Q: The target is the type III secretion chaperone SycN: MGIELVLDELAYLWGIPLSLEKGAIQIIGKDGSEWFLECPDDSGLLTIHTSLGLRPETVKEYQYWLSLNTNRSKLSFSWVGLQKGIVCLGVSLPSEFLDATLLSNLFDNLYELRENLIQH

The starting nanobody, numbered sequentially, is: EVQLQESGGGLVQAGGSLRLSCAASGSISSIYLMGWYRQAPGKQREVVAVIFANGLPLYVDSVKGRFTISRDNAKNTVYLQMNSLKPEDTAVYYCNVIKFENPGPFEWGKGTLVTVSS

This is the structural model for those sequences.
């Protein structure tokens, strides 16, 4: 699997160590945002996701977040979901397509999208 | 459940072209990613190209500039236009999808055979 080489190069680009522990890495952004990079065995998929810190409580709120998954102008190549009741934002793709530049670009794009989804 | 049906394979001479189609059916409104994979005899299945719901494509290096992936979201159909075919492109080609709510393991269809003669 080429993911270890990609993570080594990304660690060089970012100046921080990156290594998988049981197929996952947690990264804390300078603004306190939580990021997870997961590559579950057997799937061949890499997933990057982050918490928005938002907990939907009404049917309208749940409908809003679910409807975003079909809004291509809003979510681009990402998805939204719930993890332990908290809205999360992510992207998934086959791990064979990753290189450090693509991965860094995915993180940057998700960061900008995350800020847009939580701001007022 | 999602059912996948690949088509468009065949025998073609090197340098030729083929267009593959894959229609997804069932309750599939949440398809996030569609892609093409291939498996040559005695080799592991490998990804060829994927396309996100917003139309962004990604290709492996061996097919960049020769293959074009596209999708018709209204029909939940993905296409692979294969140009400048080489004998090493000979394989069974499969499509697959990833859904937003269930990004679990891939389900494989029967595939479509592409044979490129020299």
């Amino acid at each position: 699997m080429g993911i270890e080489l990609v993570l080594d190069e990304l660690a060089y680009l970012w100046g921080i160590p990156l290594s998988l522990e049981k197929g996952a890495i947690q990264i804390i952004g300078k603004d306190g945002s939580e990021w997870f990079l997961e590559c579950p065995d057997d799937s061949g998929l890499l997933t990057i996701h982050t918490s928005l810190g938002l907990r939907p409580e009404t049917v309208k709120e749940y409908q809003y977040w679910l409807s975003l998954n079909t809004n291509r102008s809003k979510l681009s190549f990402s998805w939204v979901g719930l993890q332990k009741g908290i809205v999360c934002l992510g992207v998934s793709l086959p791990s064979e397509f990753l290189d450090a530049t693509l991965l860094s670009n995915l993180f940057d794009n998700l960061y900008e999208l995350r800020e847009n989804l939580i701001q007022h | 459940e999602v059912q996948l049906q690949e088509s468009g394979g065949g025998l073609v001479q090197a340098g030729g072209s083929l267009r593959l189609s894959c229609a997804a059916s069932g309750s599939i409104s949440s398809i996030y990613l569609m892609g093409w994979y291939r498996q040559a005899p005695g080799k592991q299945r490998e990804v060829v190209a994927v396309i996100f719901a917003n139309g962004l494509p990604l290709y492996v290096d061996s097919v960049k500039g020769r293959f074009t992936i596209s999708r018709d979201n209204a029909k939940n159909t993905v296409y692979l236009q294969m140009n400048s075919l080489k004998p090493e492109d000979t394989a069974v080609y499969y499509c697959n999808v990833i859904k937003f709510e269930n990004p679990g393991p891939f389900e494989w269809g029967k595939g479509t055979l592409v044979t490129v003669s020299s």

A: All structures and binding effects here come from computation, not measurement.

Q: What happens with Val50→Trp, Phe52→Tyr and Phe100→Ser in the nanobody?

A: In CDR2, Val50 rests against target Pro94 and Phe97, and Phe52 against target Phe77 and Leu93. In CDR3, Phe100 covers target Asn69 and Trp79. The predicted effect is negative, and no reliable pose emerges. Crowding in CDR2 or the missing CDR3 ring could be responsible. The starting design remains the incumbent, the best so far.

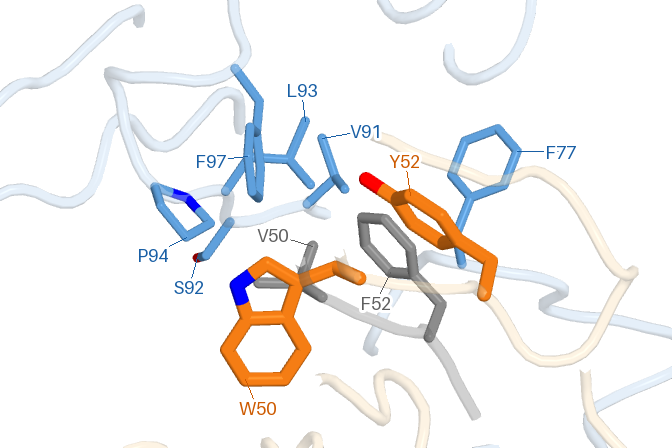
Phe52→Tyr and Val50→Trp near target Phe77, Leu93, Pro94 and Phe97, with old side chains gray, new ones orange and target residues blue. Each close-up shows one of several predicted models, with close polar atoms joined by dashes; the text goes by what most predictions agree on, which may be fewer bonds.

Q: How about Asn54→Ala, Leu58→Ile and Ile98→Met?

A: Asn54 hydrogen-bonds to target Ser76 and touches target Phe77, Leu58 meets target Phe97, and Ile98 meets target Leu45. The mutant is predicted to diminish binding and is dropped. Its placement is uncertain. Alanine cannot form the side-chain hydrogen bond, but any of the three substitutions may contribute.

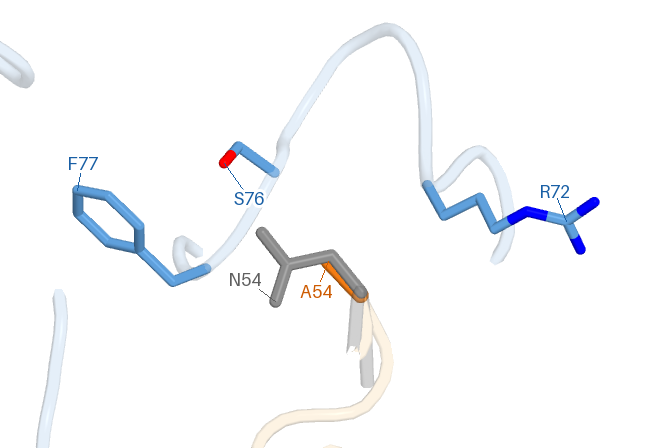
Asn54→Ala, overlaid on the earlier pose, near target Arg72, Ser76 and Phe77.

Q: And Leu33→Tyr alone?

A: Leu33, in CDR1, only grazes target Ser92 and Pro94. The result is a predicted loss, so leucine stays. The model cannot settle on a pose, perhaps because a rigid ring fits poorly beside this target strand.

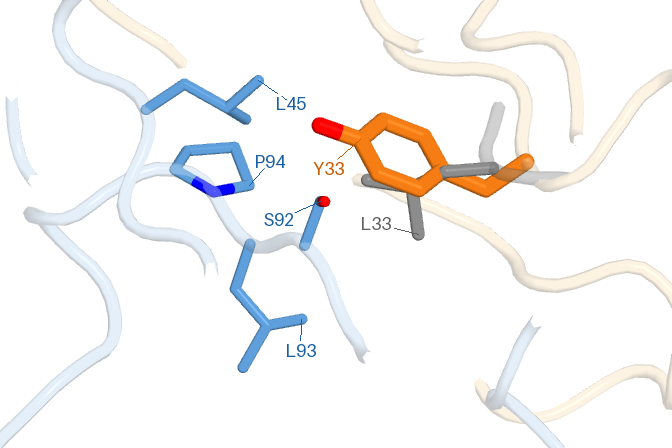
Leu33→Tyr near target Leu45, Ser92, Leu93 and Pro94.

Q: What do Phe100→Tyr and Gly104→Met do?

A: Phe100 lies against target Asn69 and Trp79, while Gly104, also in CDR3, skims target Leu45. The pair is predicted to boost binding and becomes the incumbent. Tyr100 keeps the ring's contacts and adds a hydrogen bond to the backbone of target Asn69, whereas Met104 still only skims. The new bond is a plausible cause, though neither substitution is tested alone.

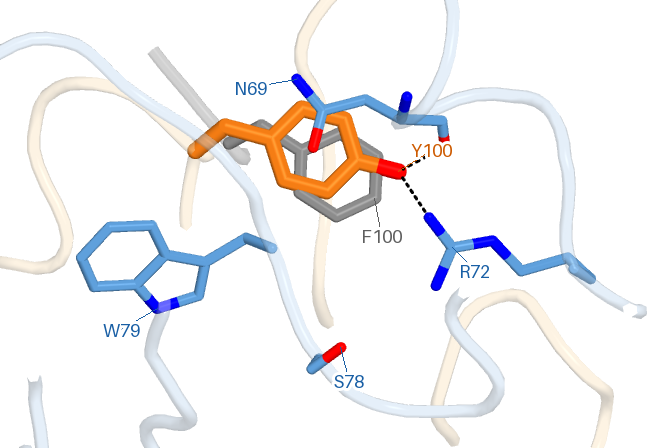
Phe100→Tyr beside target Asn69, Arg72 and Trp79.

Q: What about Val50→Ile with Ile98→Phe?

A: Val50 sits against target Pro94 and Phe97, and Ile98 against target Leu45. A large predicted loss rules this mutant out. No dependable pose is found. Both substitutions add bulk where packing already exists, so one or both sites may lack spare room.

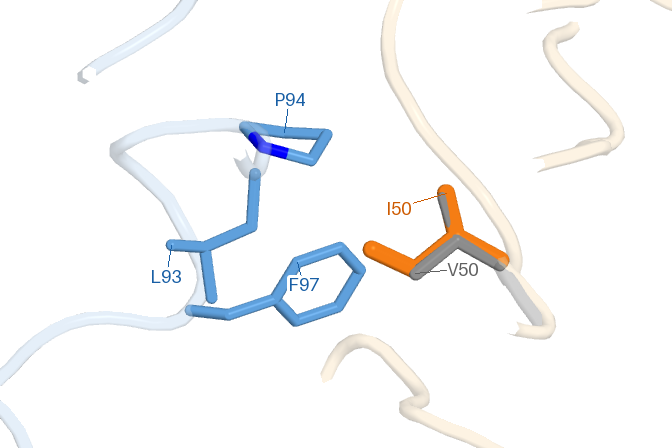
Val50→Ile, overlaid on the earlier pose, near target Leu93, Pro94 and Phe97.

Q: How do Ala53→Ile, Asn54→Asp and Tyr59→Gly fare?

A: In CDR2, Ala53 and Asn54 both touch target Arg72, Asn54 bonds to target Ser76, and Tyr59 brushes target Phe97. The predicted effect is negative, and the incumbent stands. Ile53 still meets Arg72, and Asp54 keeps the Ser76 bond while adding one to the target's Phe77 backbone. However, nanobody Tyr100 loses its bond to target Asn69. These mixed changes offer no clear explanation.

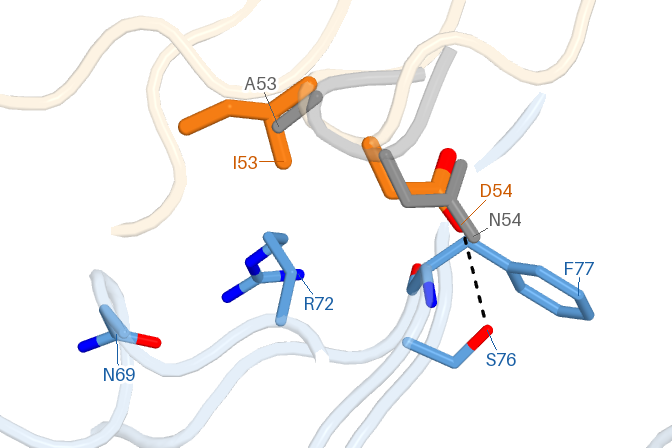
Asn54→Asp and Ala53→Ile near target Arg72, Ser76 and Phe77.

Q: What follows from Phe52→Leu, Tyr59→Glu and Asn102→Pro?

A: Phe52 contacts target Phe77 and Leu93, Tyr59 hardly reaches target Phe97, and Asn102 in CDR3 has no lasting partner. This is a predicted gain, and all three carry forward. Leu52 retains Phe77, Glu59 stays peripheral, and Pro102 now lies against target Trp79, although nanobody Asn54 and Leu56 lose some packing. Proline stacks well on aromatic rings and may stiffen the loop, but its share of the gain is unknown.

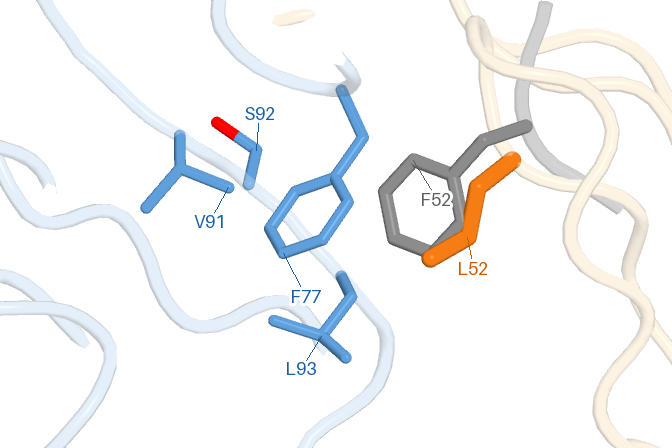
Phe52→Leu beside target Phe77 and Leu93.

Q: And Ala53→Ser by itself?

A: Ala53 nestles against target Arg72 and Phe77. Serine is predicted to diminish binding, so alanine stays. Ser53 hydrogen-bonds to Arg72 but gives up Phe77, while nanobody Leu52 picks up target Leu93. An exposed hydrogen bond competes with water and may not repay the loss of alanine's close fit.

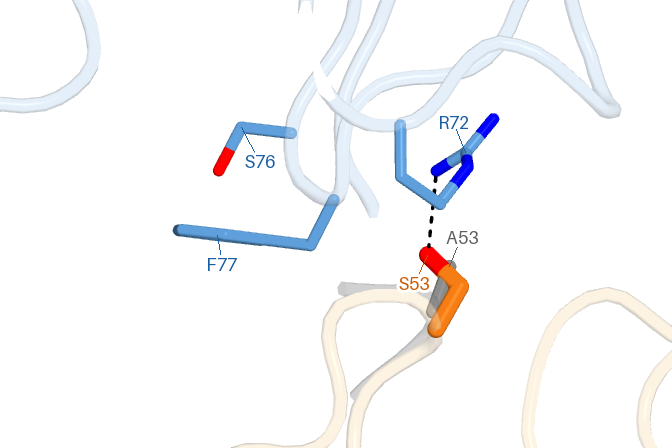
Ala53→Ser near target Arg72, Ser76 and Phe77.

Q: What comes of Leu33→His and Asn54→Val?

A: Leu33 lightly touches target Ser92, Leu93 and Pro94. Asn54 bonds to target Ser76 and leans on target Phe77. The predicted effect is strongly negative, and the mutant is discarded. The pose shifts: His33 bonds to the Ser92 backbone, and Val54 touches target Arg72, Ser76 and Phe77 without a hydrogen bond. Either the ring at 33 or the missing amide at 54 could unsettle the fit.

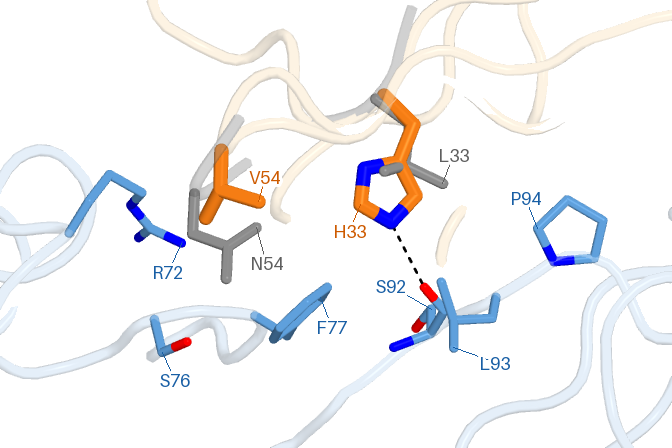
Asn54→Val and Leu33→His near target Ser76, Phe77, Ser92 and Pro94.

Q: How about Tyr32→His and Leu58→Ile?

A: Tyr32, in CDR1, hydrogen-bonds to the target backbone at Phe77 and Ser92 and lies against target Trp79. Leu58 contacts target Phe97. Together they are predicted to diminish binding sharply, so neither is kept. No trustworthy pose results. Histidine is probably too short to reproduce tyrosine's bonds, though Ile58 also appears in an earlier losing mutant.

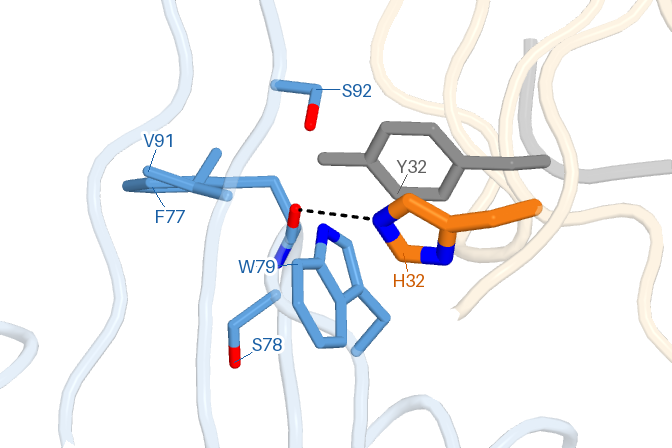
Tyr32→His near target Phe77, Trp79 and Ser92.

Q: What about Tyr32→Ile with Pro102→Trp?

A: Tyr32 bridges the target backbone at Phe77 and Ser92, and both it and Pro102 touch target Trp79. The predicted loss is large, leaving the incumbent in place. Ile32 keeps only Trp79, while Trp102 spreads across target Glu38, His49, Trp79 and Gln83. Nanobody Leu52 gains target Leu93, but Tyr100 loses its bond to target Asn69. Broader contact apparently cannot replace well-placed backbone bonds.

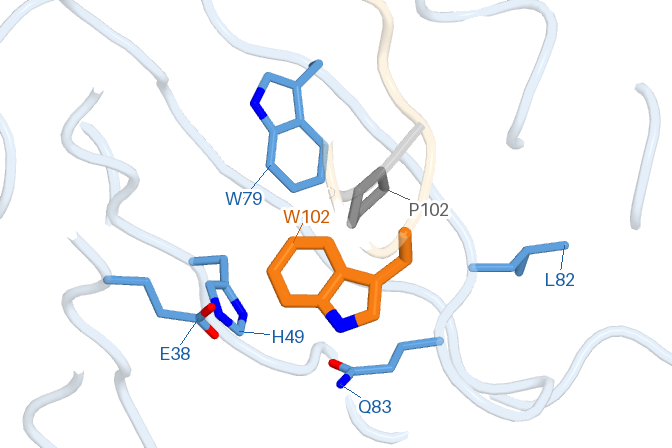
Pro102→Trp near target Glu38, His49, Trp79 and Gln83.

Q: And Ala53→Pro with Glu59→Tyr?

A: Ala53 touches target Arg72 and Phe77, and Glu59 grazes target Phe97. The predicted effect is negative, so both are set aside. Pro53 and Tyr59 keep the same partners, and nanobody Leu52 adds target Leu93. The contacts do not explain the result, though proline might strain the CDR2 turn.

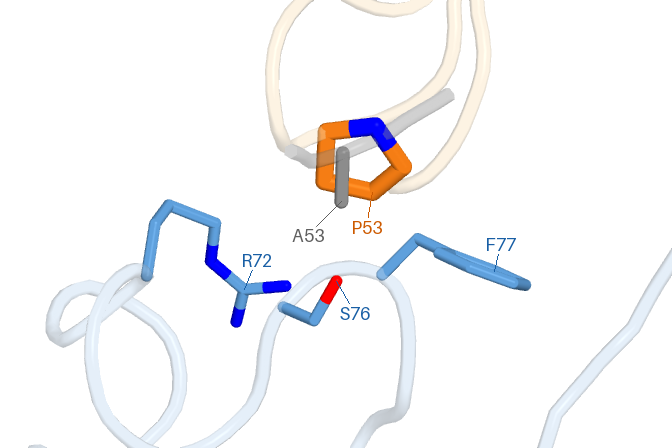
Ala53→Pro near target Arg72, Ser76 and Phe77.

Q: What do Tyr32→Arg and Asn54→Ile do?

A: Tyr32 bonds to the target backbone at Phe77 and Ser92, and Asn54 to target Ser76. The mutant brings a steep predicted loss and is not retained. Its binding position is unresolved. Isoleucine has no polar group and flexible, charged arginine is a poor mimic of tyrosine, so two neighboring anchors are probably disturbed at once.

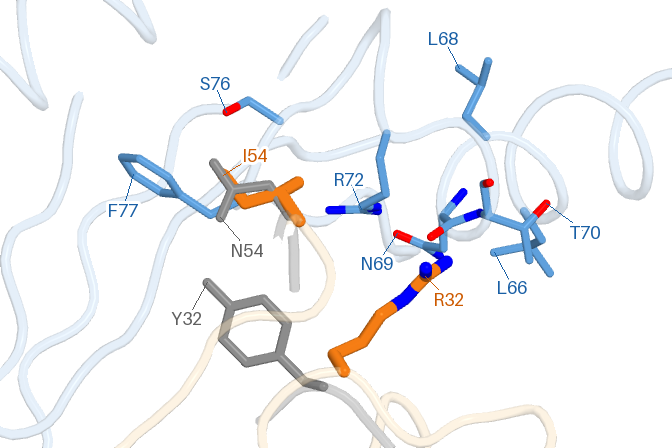
Tyr32→Arg and Asn54→Ile, overlaid on the earlier pose, near target Asn69, Arg72, Ser76 and Phe77.

Q: How do Leu33→Met and Phe106→Gln fare?

A: Leu33 skims target Ser92, Leu93 and Pro94, while Phe106 in CDR3 rests on target Leu45. The predicted effect is positive, making this the incumbent. Met33 settles against Pro94, Gln106 only brushes target Ser43 and Leu45, and nanobody Tyr100 loses its bond to target Asn69. Flexible methionine may fit where tyrosine and histidine struggle, but the gain belongs to the pair.

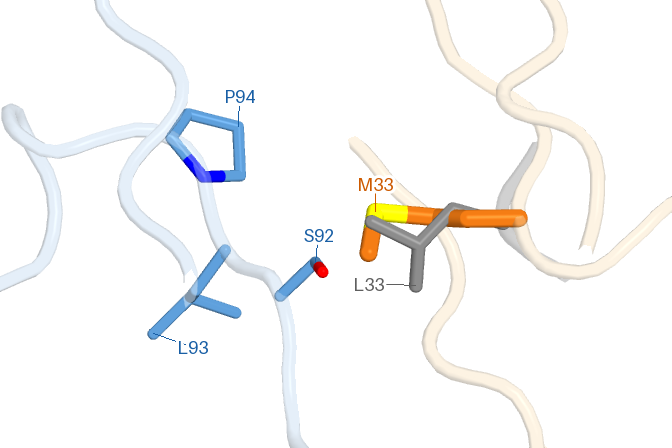
Leu33→Met beside target Ser92, Leu93 and Pro94.

Q: What about Glu101→Gly alone?

A: Glu101, in CDR3, makes no persistent contact with the target. Glycine is predicted to boost binding and is kept. It barely reaches target Trp79, Gly81 and Leu82, but nanobody Tyr100 regains its bond to target Asn69, and Pro102 gains target Gln83. The benefit seems indirect: removing a charged side chain and freeing the backbone may let the neighbors seat better.

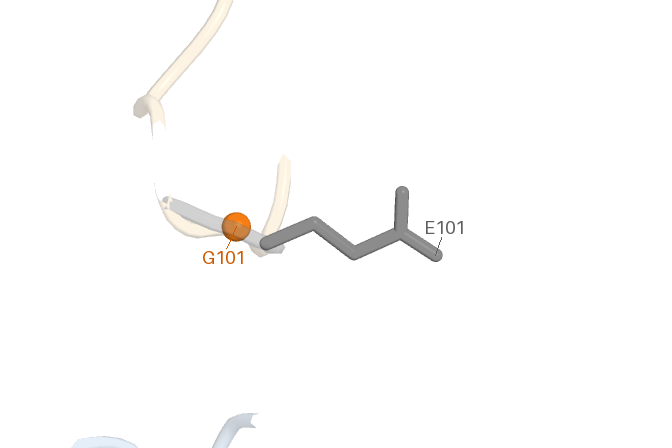
Glu101→Gly, with no target residue close enough to be drawn.

Q: And Ala53→Val, Asn54→Leu and Tyr100→Ser?

A: Ala53 touches target Arg72 and Phe77, and Asn54 bonds to target Ser76. Tyr100 covers target Trp79 and bonds to target Arg72 and the Asn69 backbone. The outcome is a large predicted loss, and the incumbent holds. Val53 and Leu54 preserve packing, but those hydrogen bonds vanish and Ser100 touches only Asn69. Nanobody Pro102 and Gln106 also lose contacts. New ones from nanobody Tyr37 and Leu56 apparently cannot offset the missing bonds and ring.

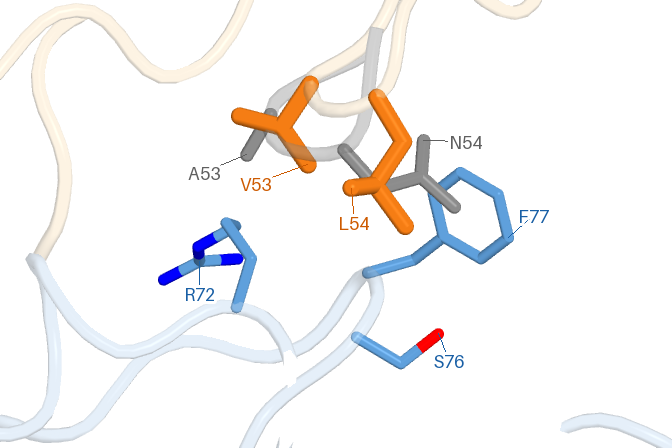
Asn54→Leu and Ala53→Val near target Arg72, Ser76 and Phe77.

Q: Which design is best overall?

A: The Glu101→Gly mutant, which also carries Leu33→Met, Phe52→Leu, Tyr59→Glu, Phe100→Tyr, Asn102→Pro, Gly104→Met and Phe106→Gln. It shows a large predicted gain over the start, with a confidently modelled interface.

Its sequence is: EVQLQESGGGLVQAGGSLRLSCAASGSISSIYMMGWYRQAPGKQREVVAVILANGLPLEVDSVKGRFTISRDNAKNTVYLQMNSLKPEDTAVYYCNVIKYGPPMPQEWGKGTLVTVSS

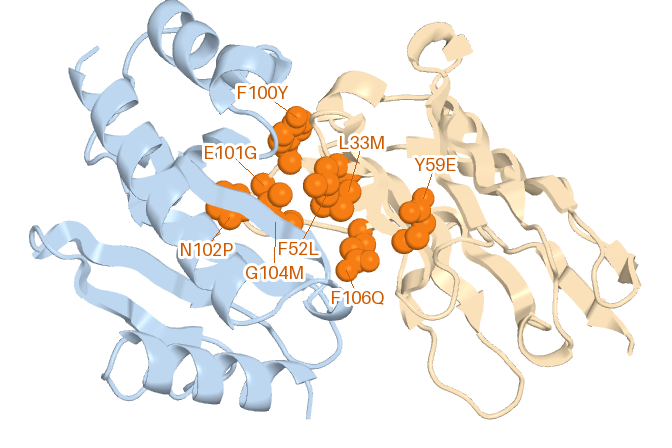
The whole final complex, with the target pale blue, the nanobody pale orange and side chains that differ from the start as orange spheres.

Q: What does this target want from a binder?

A: The predictions favor hydrophobic packing secured by specific hydrogen bonds. Nanobody Tyr32 bridges the target backbone at Phe77 and Ser92, Asn54 bonds to target Ser76, and Tyr100 to target Asn69 and Arg72. Every mutant replacing one of these three brings a predicted loss, though always alongside other substitutions.

Around them, the predictions favor moderately sized nonpolar side chains. Nanobody Met33, Val50, Leu52 and Leu58, with framework Val47 and Val60, cover the patch formed by target Phe77, Leu93, Pro94 and Phe97. Small Ala53 fits against target Arg72, and Ile98 meets target Leu45. In CDR3, Gly101 appears to help its neighbors settle, Pro102 and Met104 lie on target Trp79, and Gln106 bonds to the target's Ser43 backbone.

The predictions argue against rings at nanobody position 33 and against replacing Ala53, and less directly against extra bulk at 50 or 98. They also discourage trading the anchoring hydrogen bonds for more contact area.